Tuning a minibinder against a STAS/SEC14 domain

A phenylalanine, set where a loop gives way to a helix, is the landmark of this site on a STAS/SEC14 domain-containing protein from Pirellulaceae. The binder is a 72-residue miniprotein. All structures and outcomes here are computed, and every statement about binding rests on a prediction rather than a measurement.

Target sequence: MVKLSVQQLEHSDYLEFICSGDSVPGDWEELVEVVLQECQRTGKSAVLVDGLNVSTPMDNMTRYRVGLLVAEKFGPSYKIAALTPREHINFFWETVAHNRGAKVKTASDRDTLVTWLREAE

Starting binder: MSEDYAVPDAMIEVDGEIYFLIVRYEEGELRAYLMGPGENPEEVELDDAARRALFEGDEATVAHFKEYIRRQ

Structure prediction before any mutation:
């Protein structure tokens, strides 16, 4: 049973995934696959995941698994930004992914993330 | 060496409890942190033994920090 609600929005230079509700085990891992498939379909390599309306933060086990998956699936080829409530940020998933070569950033401010996504490679 | 610091984090189980190790470069220094499933990272010392374990690889690293956790 999937409780995470995900709405996709395509911008000219990045994909956006708007998440809300409560997640159940496996929802975030499944989202990683969806994001990869949509990047491949559209040719976009910049992604914003908006989690401001997610009720339950990932626990650290999920953060670890997601960090590993993001690095494995995206590597340095994609930029993945996570818009996250300030009180839910501990940087763990980002650190795991970054240590393995991924280009990732977490913040509670949308403009910071969109600016970062648009920075030249 | 192209892989001299390729494995800076680990999942470590001690007596049924799960811990996570993160190693990061911060301000030109290598720093290590431990955390539980619902806990924020807390810095731990990277003495010479810990640094040797990190260099030796994943099994040595897990063994070193298991021992560290048990002594706390």
């Amino acid at each position: 049973m999937v409780k995470l609600s995900v709405q996709q929005l395509e911008h000219s230079d990045y994909l956006e995934f708007i998440c809300s509700g409560d997640s159940v085990p496996g929802d975030w891992e499944e989202l990683v696959e969806v994001v990869l498939q949509e990047c491949q379909r559209t040719g976009k390599s910049a992604v914003l995941v908006d989690g401001l309306n997610v009720s339950t933060p990932m626990d650290n086990m999920t953060r670890y698994r997601v960090g590993l998956l993001v690095a494995e699936k995206f590597g340095p080829s994609y930029k993945i930004a996570a818009l996250t409530p300030r009180e839910h940020i501990n940087f763990f998933w980002e650190t795991v992914a970054h240590n393995r070569g991924a280009k990732v950033k977490t913040a509670s401010d949308r403009d910071t993330l969109v600016t970062w996504l648009r920075e030249a490679e | 060496m192209s892989e001299d610091y390729a494995v800076p984090d680990a999942m470590i189980e001690v007596d049924g409890e799960i811990y996570f190790l993160i190693v990061r470069y911060e301000e030109g220094e290598l720093r290590a942190y431990l955390m539980g499933p619902g806990e924020n990272p807390e810095e731990v010392e990277l003495d010479d033994a810990a640094r040797r374990a990190l260099f030796e690889g994943d099994e040595a690293t897990v063994a070193h920090f298991k021992e560290y956790i048990r002594r706390q």

The landmark is the target's F92. The site takes in the helical residues from there to R100, the preceding loop residues N90 and F91, and a second stretch from D59 to Y64. Each candidate carries substitutions in the binder and is compared with the baseline, the best design so far. At first this is the starting design, which the model cannot place on the target with confidence.

Candidate 1. With M to T at position 35, in the binder's third strand, the modelled interface deteriorates. A long, flexible side chain gives way to a short, branched one with a hydroxyl group. Neither version docks convincingly, so there are no dependable contacts to explain the decline.

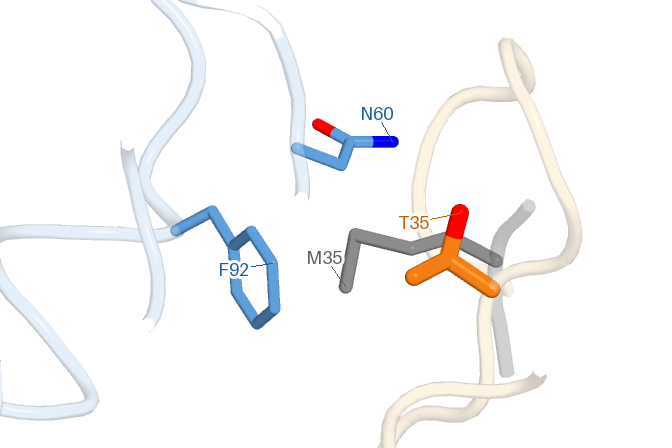
M to T at position 35 is shown with target N60 and F92, with the old side chain in gray, the new one in orange and target residues in blue. Only one of the repeated predictions is pictured each time, with dashes for its possible hydrogen bonds; the text follows the consensus of the predictions, so the two can differ.

Candidate 2. P to T at position 37, in the loop after that strand, leaves the prediction about where it was. Threonine frees the backbone from the proline ring, but the binder still finds no reliable placement. The starting design remains the baseline.

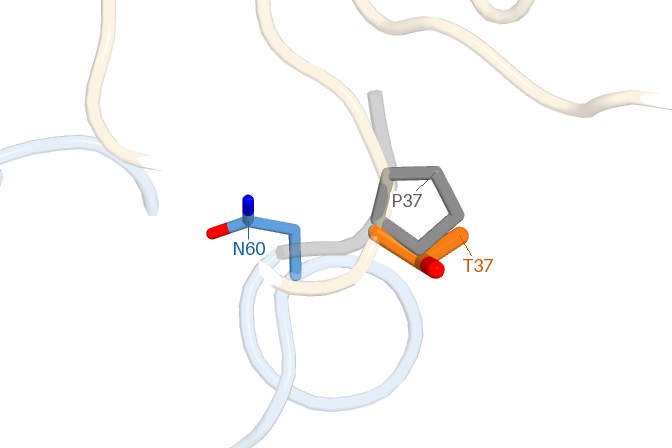
P to T at position 37 is shown with target N60.

Candidate 3. P to A at position 8, in the first strand, is favored by the calculation. The binder now settles into a defined pose, although A8 itself only grazes target T95 and N99. The benefit may lie in the backbone, since proline lacks an amide hydrogen and often distorts a strand. A8 enters the baseline.

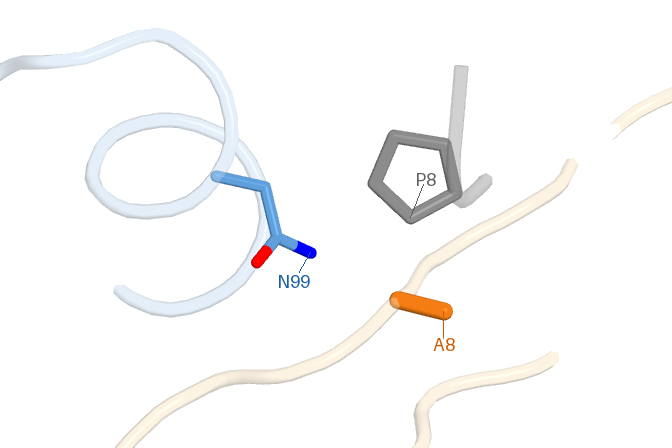
P to A at position 8 is shown with target N99.

Candidate 4. When D changes to Y at position 9, also in the first strand, predicted affinity falls sharply. Binder D9 rests against target V96, hydrogen bonds to N99 and forms a salt bridge with R100. Tyrosine is bulky and uncharged, so it cannot keep that charge pairing, which may be why the binder loses its defined pose.

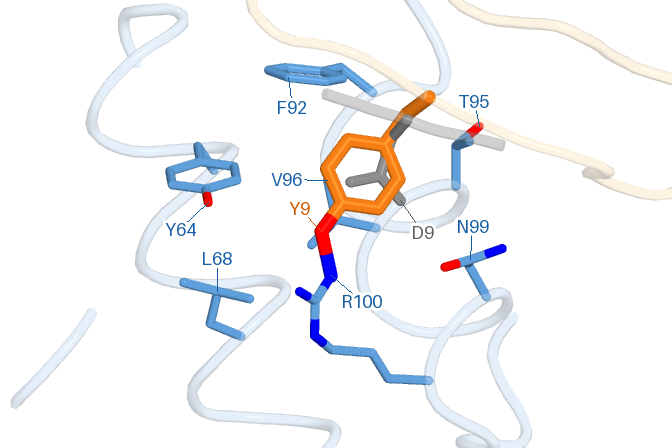
D to Y at position 9 is shown with target residues including V96, N99 and R100.

Candidate 5. Together, D to M at position 9 and V to Q at position 23 are predicted to be severely damaging. The complex again becomes uncertain. Methionine removes the charge facing target R100, while glutamine puts a polar group in the second strand, where valine only brushes target T95. This pair cannot show how much harm each substitution does.

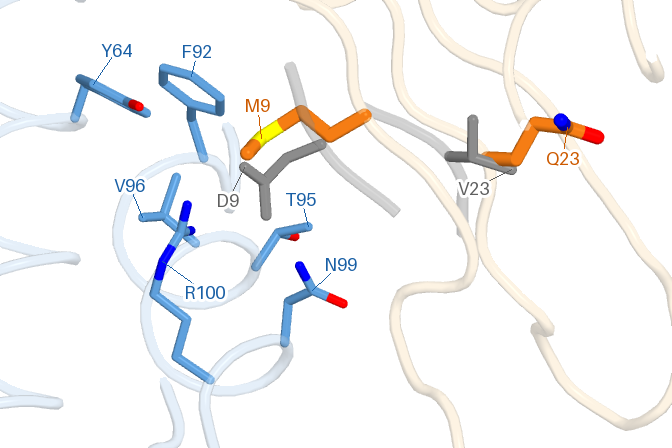
D to M at position 9 and V to Q at position 23 are shown with target residues including T95, V96, N99 and R100.

Candidate 6. D to E at position 9 makes the modelled interaction weaker. The decline is smaller than with tyrosine, but no dependable pose survives. Glutamate keeps the negative charge and adds only one methylene group, which suggests that target N99 and R100 need the carboxylate at the shorter reach of aspartate.

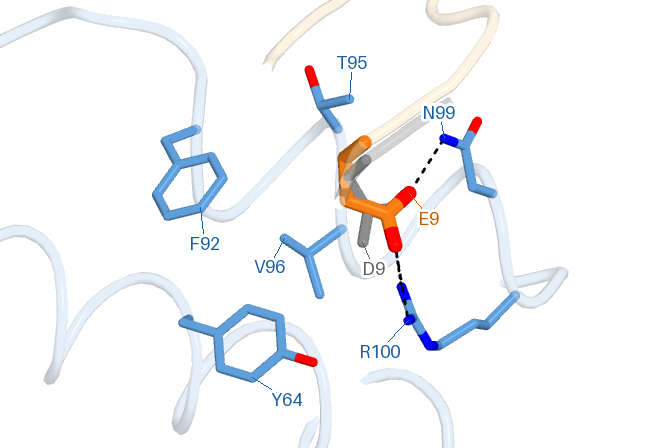
D to E at position 9 is shown with target residues including V96, N99 and R100.

Candidate 7. With P to V at position 37, the modelled interface improves. In the baseline, proline makes two hydrogen bonds to target N60 through its backbone, one of them to the target's own backbone. Valine keeps both and adds side-chain packing against D59 and M61, a plausible source of the gain. Threonine, though similar in shape, was tested before the binder had a pose, so it offers no direct comparison. V37 is carried forward.

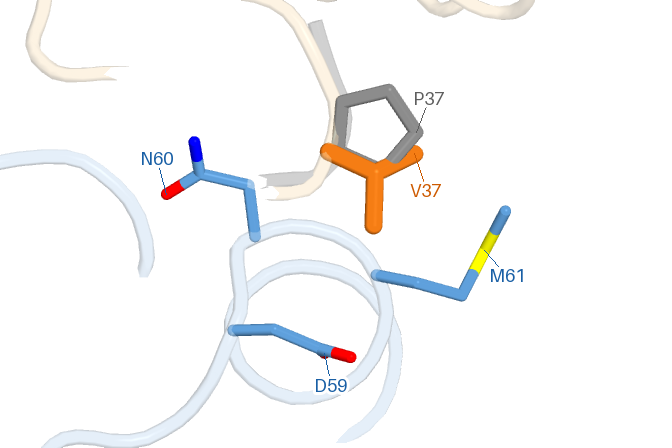
P to V at position 37 is shown with target D59, N60 and M61.

Candidate 8. A to R at position 8 is predicted to be tolerated, with no real gain or loss. Arginine skims target T95 and N99 just as alanine does. That such different side chains perform alike supports the idea that removing proline is what matters here. The baseline keeps alanine.

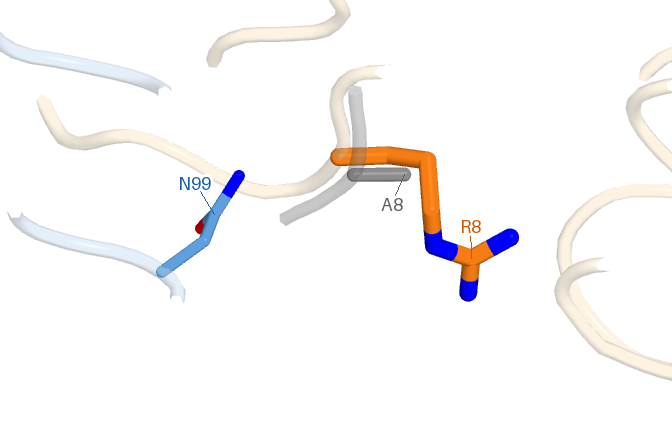
A to R at position 8 is shown with target N99.

Candidate 9. The calculation disfavors V to S at position 37. Serine retains the backbone-to-backbone hydrogen bond with target N60, but loses the second bond and the packing against D59 and M61. It is probably too small and polar to cover the surface that valine does.

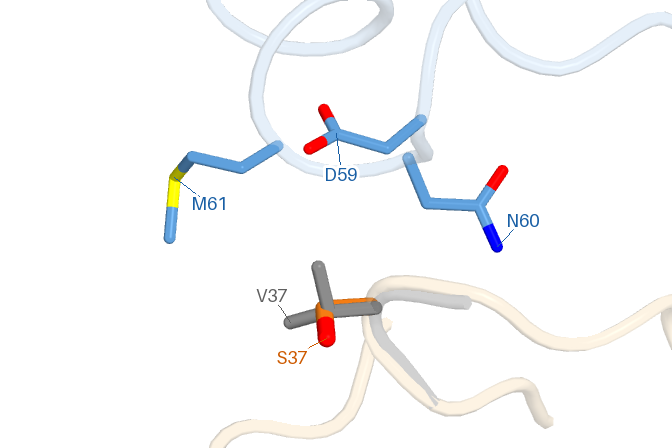
V to S at position 37 is shown with target D59, N60 and M61.

Candidate 10. After G to L at position 36, the modelled interaction gets much weaker. The backbone of this loop glycine hydrogen bonds to target N60, whereas the leucine version has no trustworthy placement. Glycine can adopt backbone angles that strain other residues, so leucine may disturb the loop shape that meets N60.

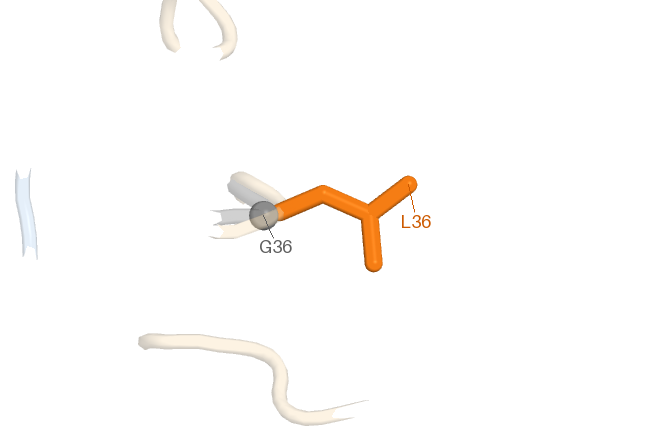
G to L at position 36 is shown, with no target residue near enough to be drawn.

Candidate 11. I to E at position 22, in the second strand, raises predicted affinity substantially. Isoleucine packs against target F92 and T95. Glutamate keeps both contacts and adds a hydrogen bond to T95. Its methylene groups can lie along a nonpolar surface while its tip accepts a hydrogen bond, so both the longer reach and the new bond may contribute. E22 joins the baseline.

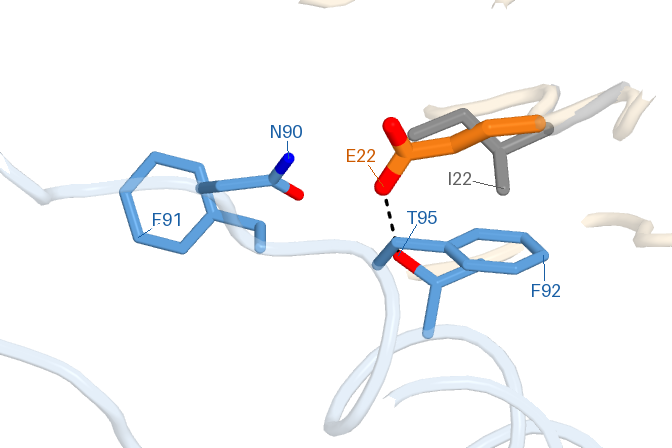
I to E at position 22 is shown with target N90, F91, F92 and T95.

Candidate 12. With V to S at position 23, the modelled interface deteriorates badly. The binder can no longer be placed with confidence, a loss that valine's faint contact with target T95 does not explain. Valine suits strands and may support the binder's own fold. The result also suggests that position 23 could have contributed to the decline in candidate 5.

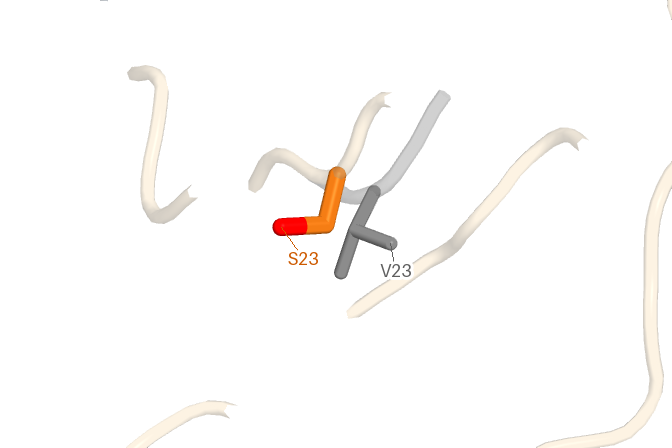
V to S at position 23 is shown, with no target residue close enough to appear.

Candidate 13. A to D at position 10, in the first strand, makes little difference to predicted affinity. Alanine has only a glancing contact with target F92, and aspartate makes no consistent contact at all. This side chain seems to contribute little to the interface, and alanine stays.

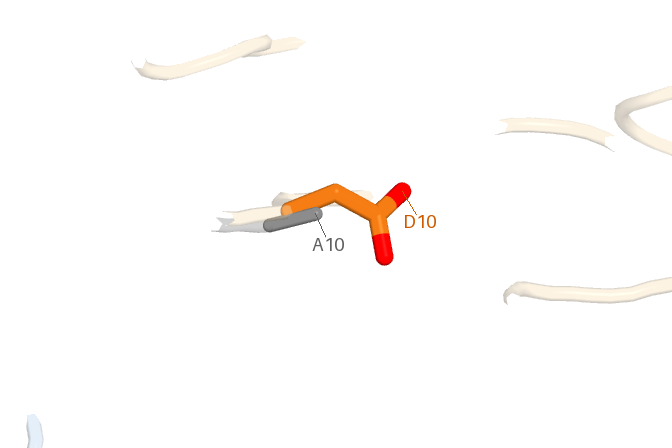
A to D at position 10 is shown, with no target residue within drawing range.

Candidate 14. Combining E to M at position 22 with N to D at position 40 is predicted to be advantageous. Methionine still packs against target F92 and T95 but gives up the hydrogen bond, so that bond appears dispensable. Its unbranched, nonpolar chain may suit the aromatic ring. Loop position 40 has no lasting target contact before or after, but without separate tests neither substitution can take the credit. Both pass into the baseline.

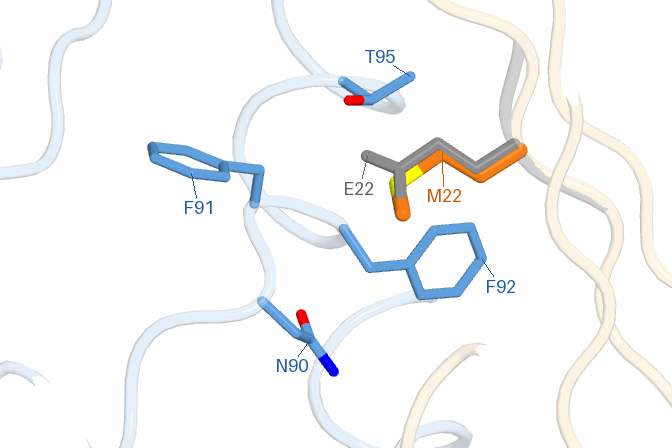
E to M at position 22 is shown with target N90, F91, F92 and T95.

Candidate 15. The calculation is largely indifferent to L to Y at position 21, in the second strand. Both side chains only just reach target F92, so the added ring finds no new packing. Elsewhere, binder M35 loses its contact with target N60, at no evident net cost. Leucine is retained.

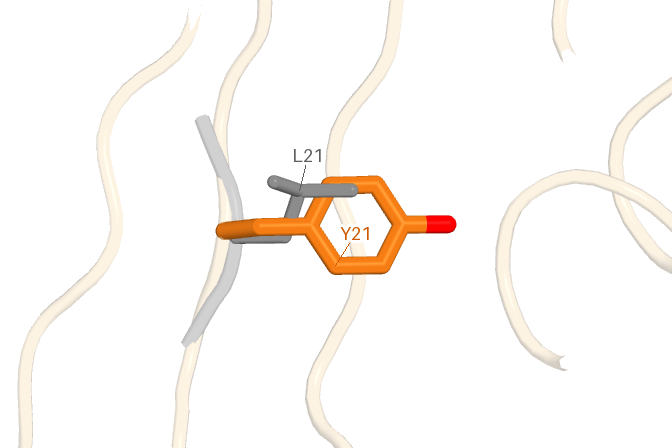
L to Y at position 21 is shown, with no target residue near enough to include.

Candidate 16. With V to H at position 37, predicted affinity falls. Both hydrogen bonds to target N60 survive, but the packing moves from D59, valine's partner in the current baseline, to M61. Binder I18 meanwhile loses its own contact with M61. The larger ring may be displacing useful packing, which with the serine result points to a fairly narrow size preference.

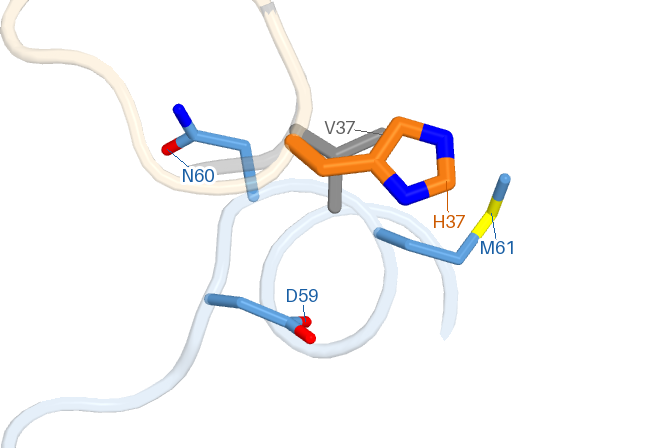
V to H at position 37 is shown with target D59, N60 and M61.

Candidate 17. V to E at position 7, in the first strand, leaves the modelled interaction about as strong as before. Glutamate gains a hydrogen bond to target H98, but valine's backbone bond to N99 disappears, as does the packing of binder A6 against T95 and H98. The gain and losses seem to cancel, and the baseline is unchanged.

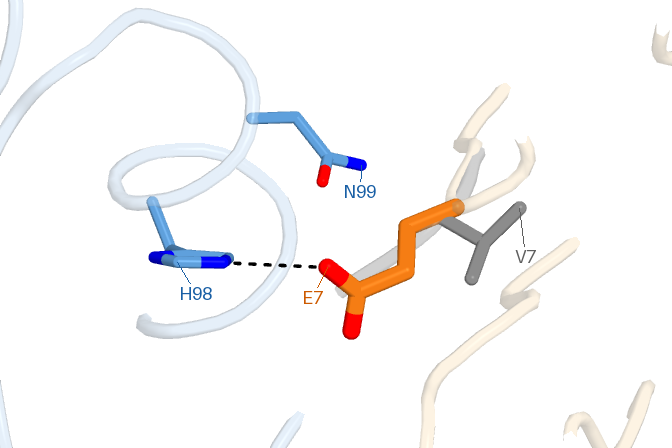
V to E at position 7 is shown with target H98 and N99.

The best design overall is candidate 14, which the calculation strongly favors over the start and places on the target with confidence. It carries P to A at position 8, I to M at position 22, P to V at position 37 and N to D at position 40.

Final binder: MSEDYAVADAMIEVDGEIYFLMVRYEEGELRAYLMGVGEDPEEVELDDAARRALFEGDEATVAHFKEYIRRQ

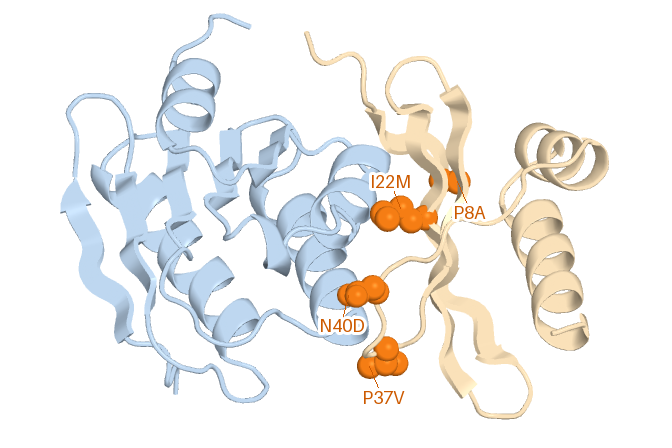
The final complex is shown with the target in pale blue, the binder in pale orange and the side chains that differ from the start as orange spheres.

For this target, the predictions favor nonpolar packing flanked by well-placed polar groups. Binder M11, I18, F20, M22 and M35 between them cover target M61, Y64 and F92, with an unbranched side chain at position 22 that also reaches T95. On the polar side, the predictions favor aspartate at position 9, facing target N99 and R100. Binder R24 forms a salt bridge with target E94, hydrogen bonds to T95 and packs against F91, although it, like M11, I18 and F20, was never varied.

At target N60, the calculation favors a loop that offers its backbone through binder G36, V37 and E39, with glycine at position 36 and a compact nonpolar side chain at position 37. It disfavors proline at position 8, even a slightly longer acid at position 9, serine at position 23, leucine at position 36, and serine or histidine at position 37. Positions 7, 8, 10 and 21 each tolerate a quite different side chain, with no predicted gain.